# Editing a minibinder against the ribonuclease VapC

The target is VapC from Alphaproteobacteria, a ribonuclease of the kind found in bacterial toxin–antitoxin systems.

Target sequence: MAPPFRRPKLRPASDLGSARAGRLAAPRSRPDARRRVLSFLVDTNVISALAPARAERPEILLTWLERNSEKLFLSVVTSAEIRAGIAKARREGAHRKAENLASWWGAVEHLYGARILTFDLQAAKLAGEMADRARGSGHAPGFADIAIAATAAAHGHTLLTRNVRHFAPIYDQVIDPFERTPD

The site spans the target's helical residues from R96 to Y112, neighboring stretches around L50 and L65, and its N-terminal tail.

The 71-residue starting binder: MSEEIIEAAKKLTERYKKENNYDDDPDNYIFIRFYNEDGSEEYVIPIPKKIDRKFRAAFLLLLFELAFYVQ

Structure prediction before any mutation:
Amino acid sequence: MAPPFRRPKLRPASDLGSARAGRLAAPRSRPDARRRVLSFLVDTNVISALAPARAERPEILLTWLERNSEKLFLSVVTSAEIRAGIAKARREGAHRKAENLASWWGAVEHLYGARILTFDLQAAKLAGEMADRARGSGHAPGFADIAIAATAAAHGHTLLTRNVRHFAPIYDQVIDPFERTPD
Amino acid sequence: MSEEIIEAAKKLTERYKKENNYDDDPDNYIFIRFYNEDGSEEYVIPIPKKIDRKFRAAFLLLLFELAFYVQ
Repeated sequence: MAPPFRRPKLRPASDLGSARAGRLAAPRSRPDARRRVLSFLVDTNVISALAPARAERPEILLTWLERNSEKLFLSVVTSAEIRAGIAKARREGAHRKAENLASWWGAVEHLYGARILTFDLQAAKLAGEMADRARGSGHAPGFADIAIAATAAAHGHTLLTRNVRHFAPIYDQVIDPFERTPD
Repeated sequence: MSEEIIEAAKKLTERYKKENNYDDDPDNYIFIRFYNEDGSEEYVIPIPKKIDRKFRAAFLLLLFELAFYVQ
């Protein structure tokens, strides 16, 4: 089941991959040994897809997540989406669901702490460039997706998401970890 | 609700407490509380407020597994 917290988006797909600060040389550069630290921003739909009852969960992905837990980050946009769902559940009278979600998300916020990345001025500058580039290719990604991608780009994170196509027009370091684990 | 996941969470917290000499003061824990569908049972899982790097991954994966039960 898709997370109830996602905003609707009008989004044609695109595979433009040159969003990184406008540098032309970046993807073909040899990795610097000191850049061995790959780090990841995890989109909400990856979290949702790990639920045990929904599908077979690949043991390779679970092992990879455990080994790489110190490299995993979240976005404040994810927190906003989860909190909006909690508020919706309360308004609709689903108080037990709201309590469950609030308790769970509170623990996530505590454990991640500063690893829940803000959408700051550096990310905002990148977001403007991403939005313009997507528009130039005939796409109109929603602001939540732009903010997530810009946050990832500002920190050099690879974005983990089930919706690679949604991000193709705005960010090129995107992986669906259920299809393949990152390097 | 899976009893396996709840038991695994309790075991992970007990292992963390033993390996790190983490005290039992409730103020040093976050408690995840959730209910089954009809509200007849409450499950309470203690999560240490301070988790060292060695255990952070295990608790993170546990929290992801619990996401199903809170939706």

All structures and binding effects here are computed, not measured, and may be mistaken. Each candidate is compared with the reference, the best design so far. Edits are always in the binder.

## 1. Q71L

Q: The binder's last residue, Q71, only grazes target S48 and K97. Does Q71L gain or lose affinity?

A: It gains predicted affinity and becomes the reference. L71 packs against target S48 and L101, so a nonpolar side chain probably suits this spot better than an amide.

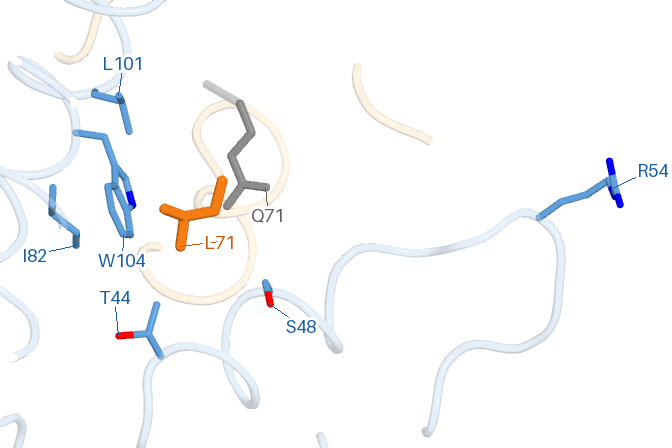
Q71L near target S48, L101 and W104, with the old side chain gray, the new one orange and target residues blue. Dashes in these pictures mark polar contacts in a single prediction; some don't hold up in repeat predictions, and the text doesn't count them.

## 2. V70I

Q: V70, on the binder's second helix, rests against target N100, L101 and W104. Would I regret ordering V70I?

A: Probably; predicted binding gets worse. I70 touches the same residues, but binder F31 loses a backbone hydrogen bond to target S103. The extra carbon may disturb a snug fit.

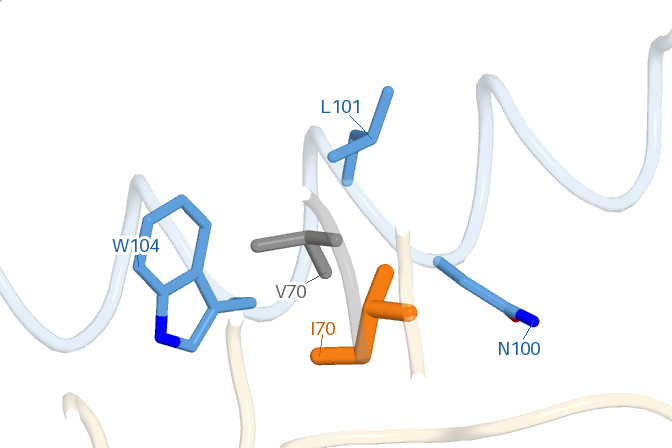
V70I beside target N100, L101 and W104.

## 3. R56V+F64D

Q: On that helix, R56 forms a salt bridge with target E70 and lies near the like-charged R115, while F64 meets target I47, L50 and Y112. Does R56V+F64D strengthen or weaken binding?

A: It is predicted to weaken it greatly, leaving no reliable pose. Burying a charge among nonpolar residues is a plausible cause, though losing the salt bridge could also matter.

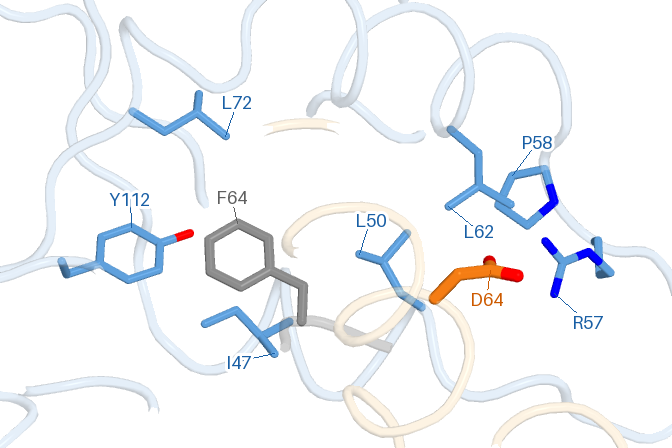
F64D laid onto the earlier pose, near target I47, L50 and Y112.

## 4. R33F+E65K

Q: R33, in the binder's first strand, hydrogen-bonds through the backbone to target S103. Helical E65 pairs with target R57. Which way does R33F+E65K move affinity?

A: Predicted affinity rises, and both edits carry forward. In a shifted pose, F33 keeps the hydrogen bond and packs against target R7, while K65 finds no lasting partner. Removing a positive charge beside R7 may help, but neither edit is tested alone.

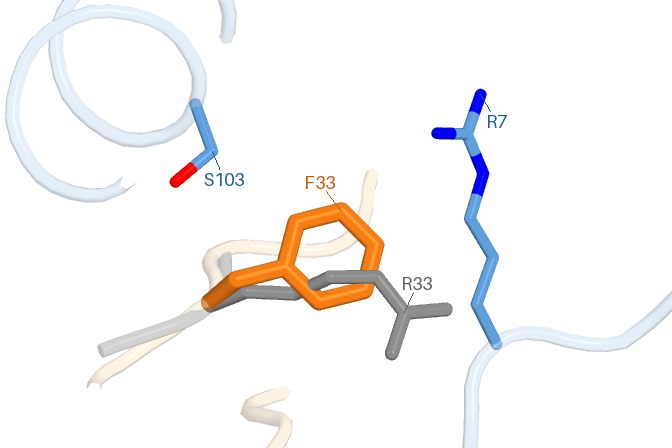
R33F by target R7 and S103, with the old binder laid onto the new pose.

## 5. G39A+K49I+L71P

Q: In the binder's loops, G39 brushes target R96, K49 packs against and backbone-bonds to target H110, and L71 now touches target I47, L101 and W104. Is G39A+K49I+L71P an order I'd regret?

A: Probably; predicted binding is far worse, and no dependable pose emerges. Proline may spoil the terminal packing, but any of the three edits could be responsible.

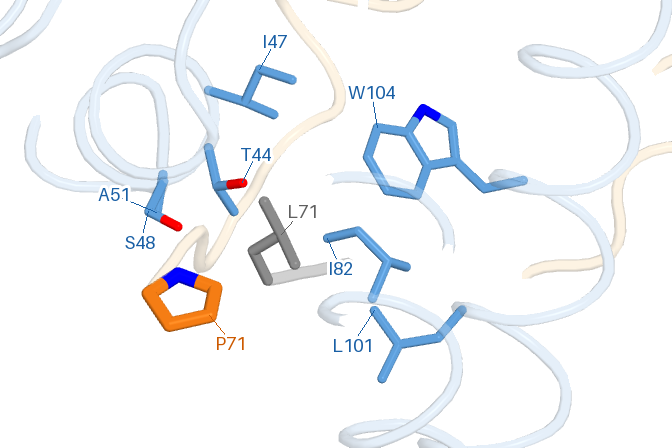
L71P laid onto the earlier pose, near target I47, L101 and W104.

## 6. F64Y

Q: F64 currently sits against target L65, L72 and Y112. Is F64Y expected to strengthen or weaken binding?

A: To strengthen it greatly, making this the reference. The pose shifts, and Y64 packs against target L50, L62 and L65 while hydrogen-bonding to Y112. Tyrosine likely works because it adds a polar link while keeping the ring, which aspartate lacks.

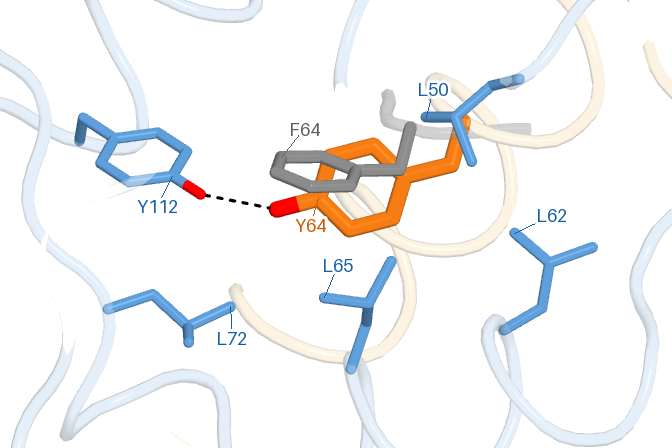
F64Y among target L50, L62, L65, L72 and Y112.

## 7. L63I

Q: Helical L63 contacts target W104, A107 and V108, with a backbone hydrogen bond to W104. Does L63I gain or lose affinity?

A: It loses predicted affinity. I63 keeps the bond but trades target A107 for L111, and binder I51 loses its contact with L111. Branching nearer the backbone may suit this helix position less well.

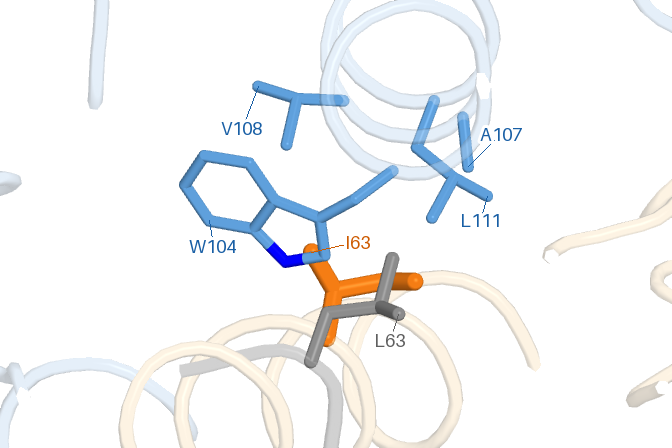
L63I by target W104, A107, V108 and L111, with the old binder laid onto the new pose.

## 8. R53K

Q: R53, early in the second helix, leans on target E70. Would I regret R53K?

A: Not really; predicted binding is about the same, and the reference stays. K53 also touches E70, so either long, positive side chain seems adequate.

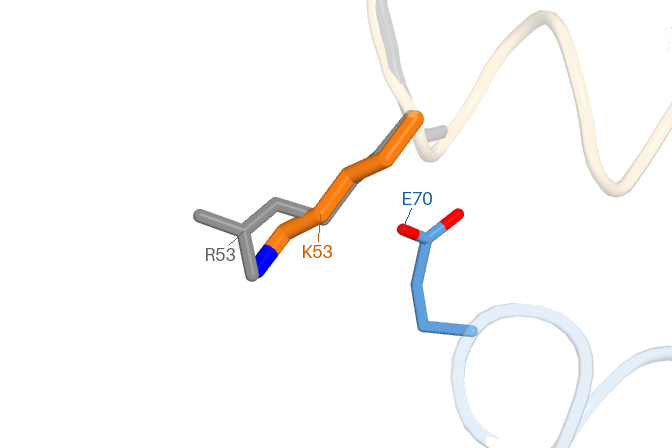
R53K next to target E70.

## 9. R56W+A58V+L71V

Q: R56 pairs with target E70 and touches L111, helical A58 skims target E66, and L71 meets target S48, A51, L101 and W104. Does R56W+A58V+L71V strengthen or weaken binding?

A: It is predicted to weaken it sharply, with no credible pose. Tryptophan cannot make the salt bridge and valine has less reach than leucine, but these possible costs cannot be separated.

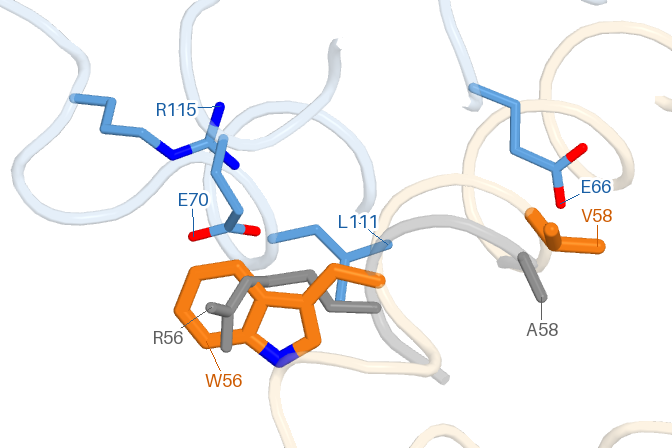
R56W and A58V laid onto the earlier pose, near target E66, E70, L111 and R115.

## 10. Y35D

Q: Y35, in the first strand, packs against target R96 and makes a backbone hydrogen bond with N100. Does Y35D gain or lose affinity?

A: Neither, by prediction, so it is set aside. D35 forms a salt bridge with target R96 and hydrogen-bonds to N100. Lost packing at binder F34 and K49 may offset the charge pairing.

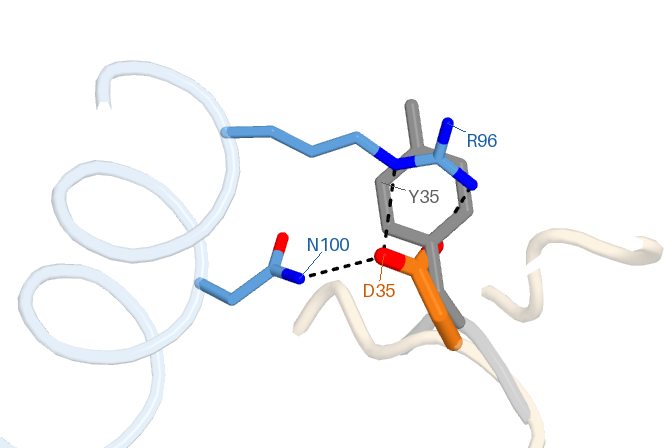
Y35D by target R96 and N100, with the old binder laid onto the new pose.

## 11. I51R

Q: I51, in the loop before the second helix, lies against target L111. Would I regret ordering I51R?

A: Probably; predicted binding is far worse. The pose shifts, and R51 leaves L111 to pack against target H110 and hydrogen-bond to its backbone. That bond apparently cannot replace the nonpolar contact.

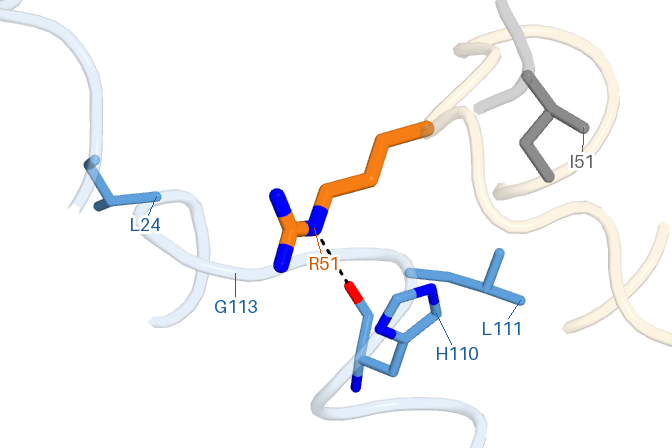
I51R near target H110 and L111, with the old binder laid onto the new pose.

## 12. I32V+Y35D+L66I

Q: Strand residue I32 touches target S103 and A107, Y35 meets target R96 and N100, and helical L66 hardly reaches target W104. Does I32V+Y35D+L66I strengthen or weaken binding?

A: It is predicted to strengthen it, and all three edits carry forward. In a shifted pose, V32 and I66 both pack against target W104, while D35 pairs with R96. Y35D alone changed little, so better packing around W104 is a reasonable guess, though no single edit can claim the gain.

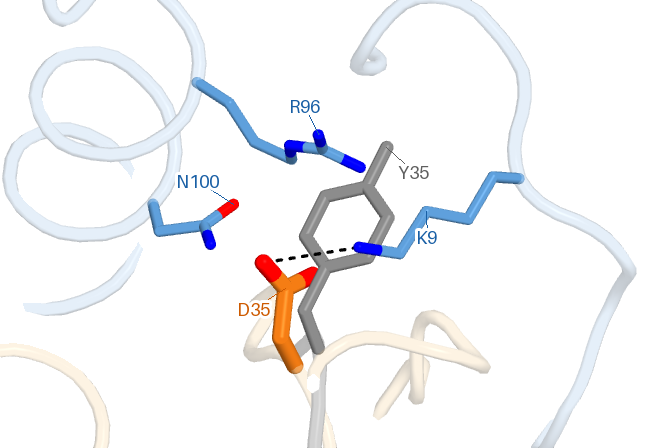
Y35D near target K9, R96 and N100, with the old binder laid onto the new pose.

## 13. R53K

Q: In this reference, R53 still rests on target E70. Does R53K gain or lose affinity here?

A: Neither; predicted affinity holds about level, and the reference stays. The pose shifts but K53 keeps the contact, again suggesting that the two side chains are interchangeable.

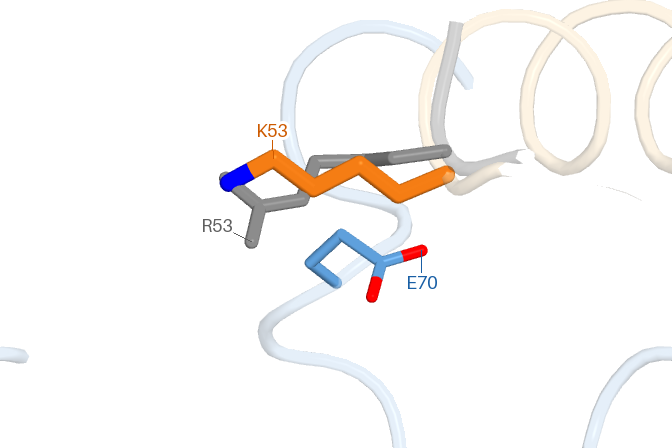
R53K beside target E70.

## 14. F31Y+L61A

Q: Strand residue F31 grazes target P4 and S103, and helical L61 contacts target L62 and E66. Would I regret F31Y+L61A?

A: Not really; predicted binding hardly changes, and neither edit is kept. The pose shifts, with Y31 just brushing target S103 and A61 keeping only E66. Both positions may be peripheral.

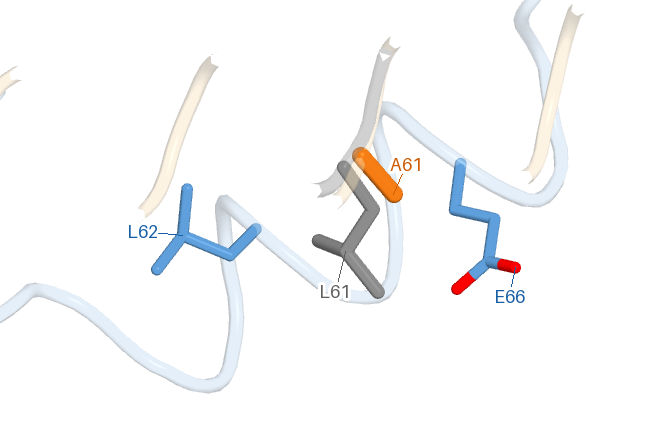
L61A near target L62 and E66.

## 15. V32F+F33R+Y43F

Q: In the binder's strands, V32 touches target W104, F33 meets target R7 and S103, and Y43 rests on target R6. Does V32F+F33R+Y43F strengthen or weaken binding?

A: Neither; predicted binding stays about the same, as does the reference. In a shifted pose, F32 packs against target S103 and W104, R33 keeps only the backbone bond to S103, and F43 has no consistent contact. Gains and losses may cancel.

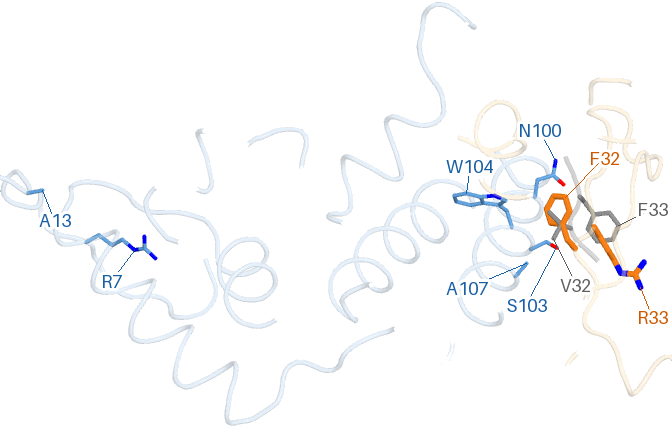
V32F and F33R near target R7, S103, W104 and A107.

## The resulting design

Candidate 12 is the best overall, carrying I32V+R33F+Y35D+F64Y+E65K+L66I+Q71L. It is predicted to bind far better than the starting design, with a confidently modelled interface.

Final sequence: MSEEIIEAAKKLTERYKKENNYDDDPDNYIFVFFDNEDGSEEYVIPIPKKIDRKFRAAFLLLLYKIAFYVL

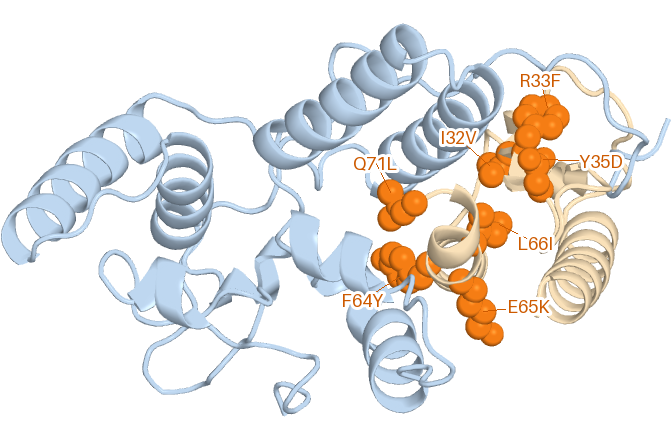
The final complex, with the target pale blue, the binder pale orange and side chains that differ from the start as orange spheres.

## What this target wants

The predictions favor close nonpolar packing around target W104, supplied by binder V32, L63, I66, A67, V70 and L71. Shape matters: leucine is preferred over isoleucine at 63, and valine over isoleucine at 70. They also favor tyrosine at binder position 64, hydrogen-bonded to target Y112, and a nonpolar side chain at 51 against target L111.

Around this core, binder F33 and V44 make backbone hydrogen bonds to target S103 and F5. Binder D35, E41 and E42 pair with target arginines, and binder R56 with target E70, though none of these pairs is shown to help on its own. Binder position 53 accepts arginine or lysine.

The predictions argue most clearly against arginine at binder position 51. Aspartate at 64, nonpolar replacements for R56, and proline or valine at 71 also look risky, although each appears only alongside other edits.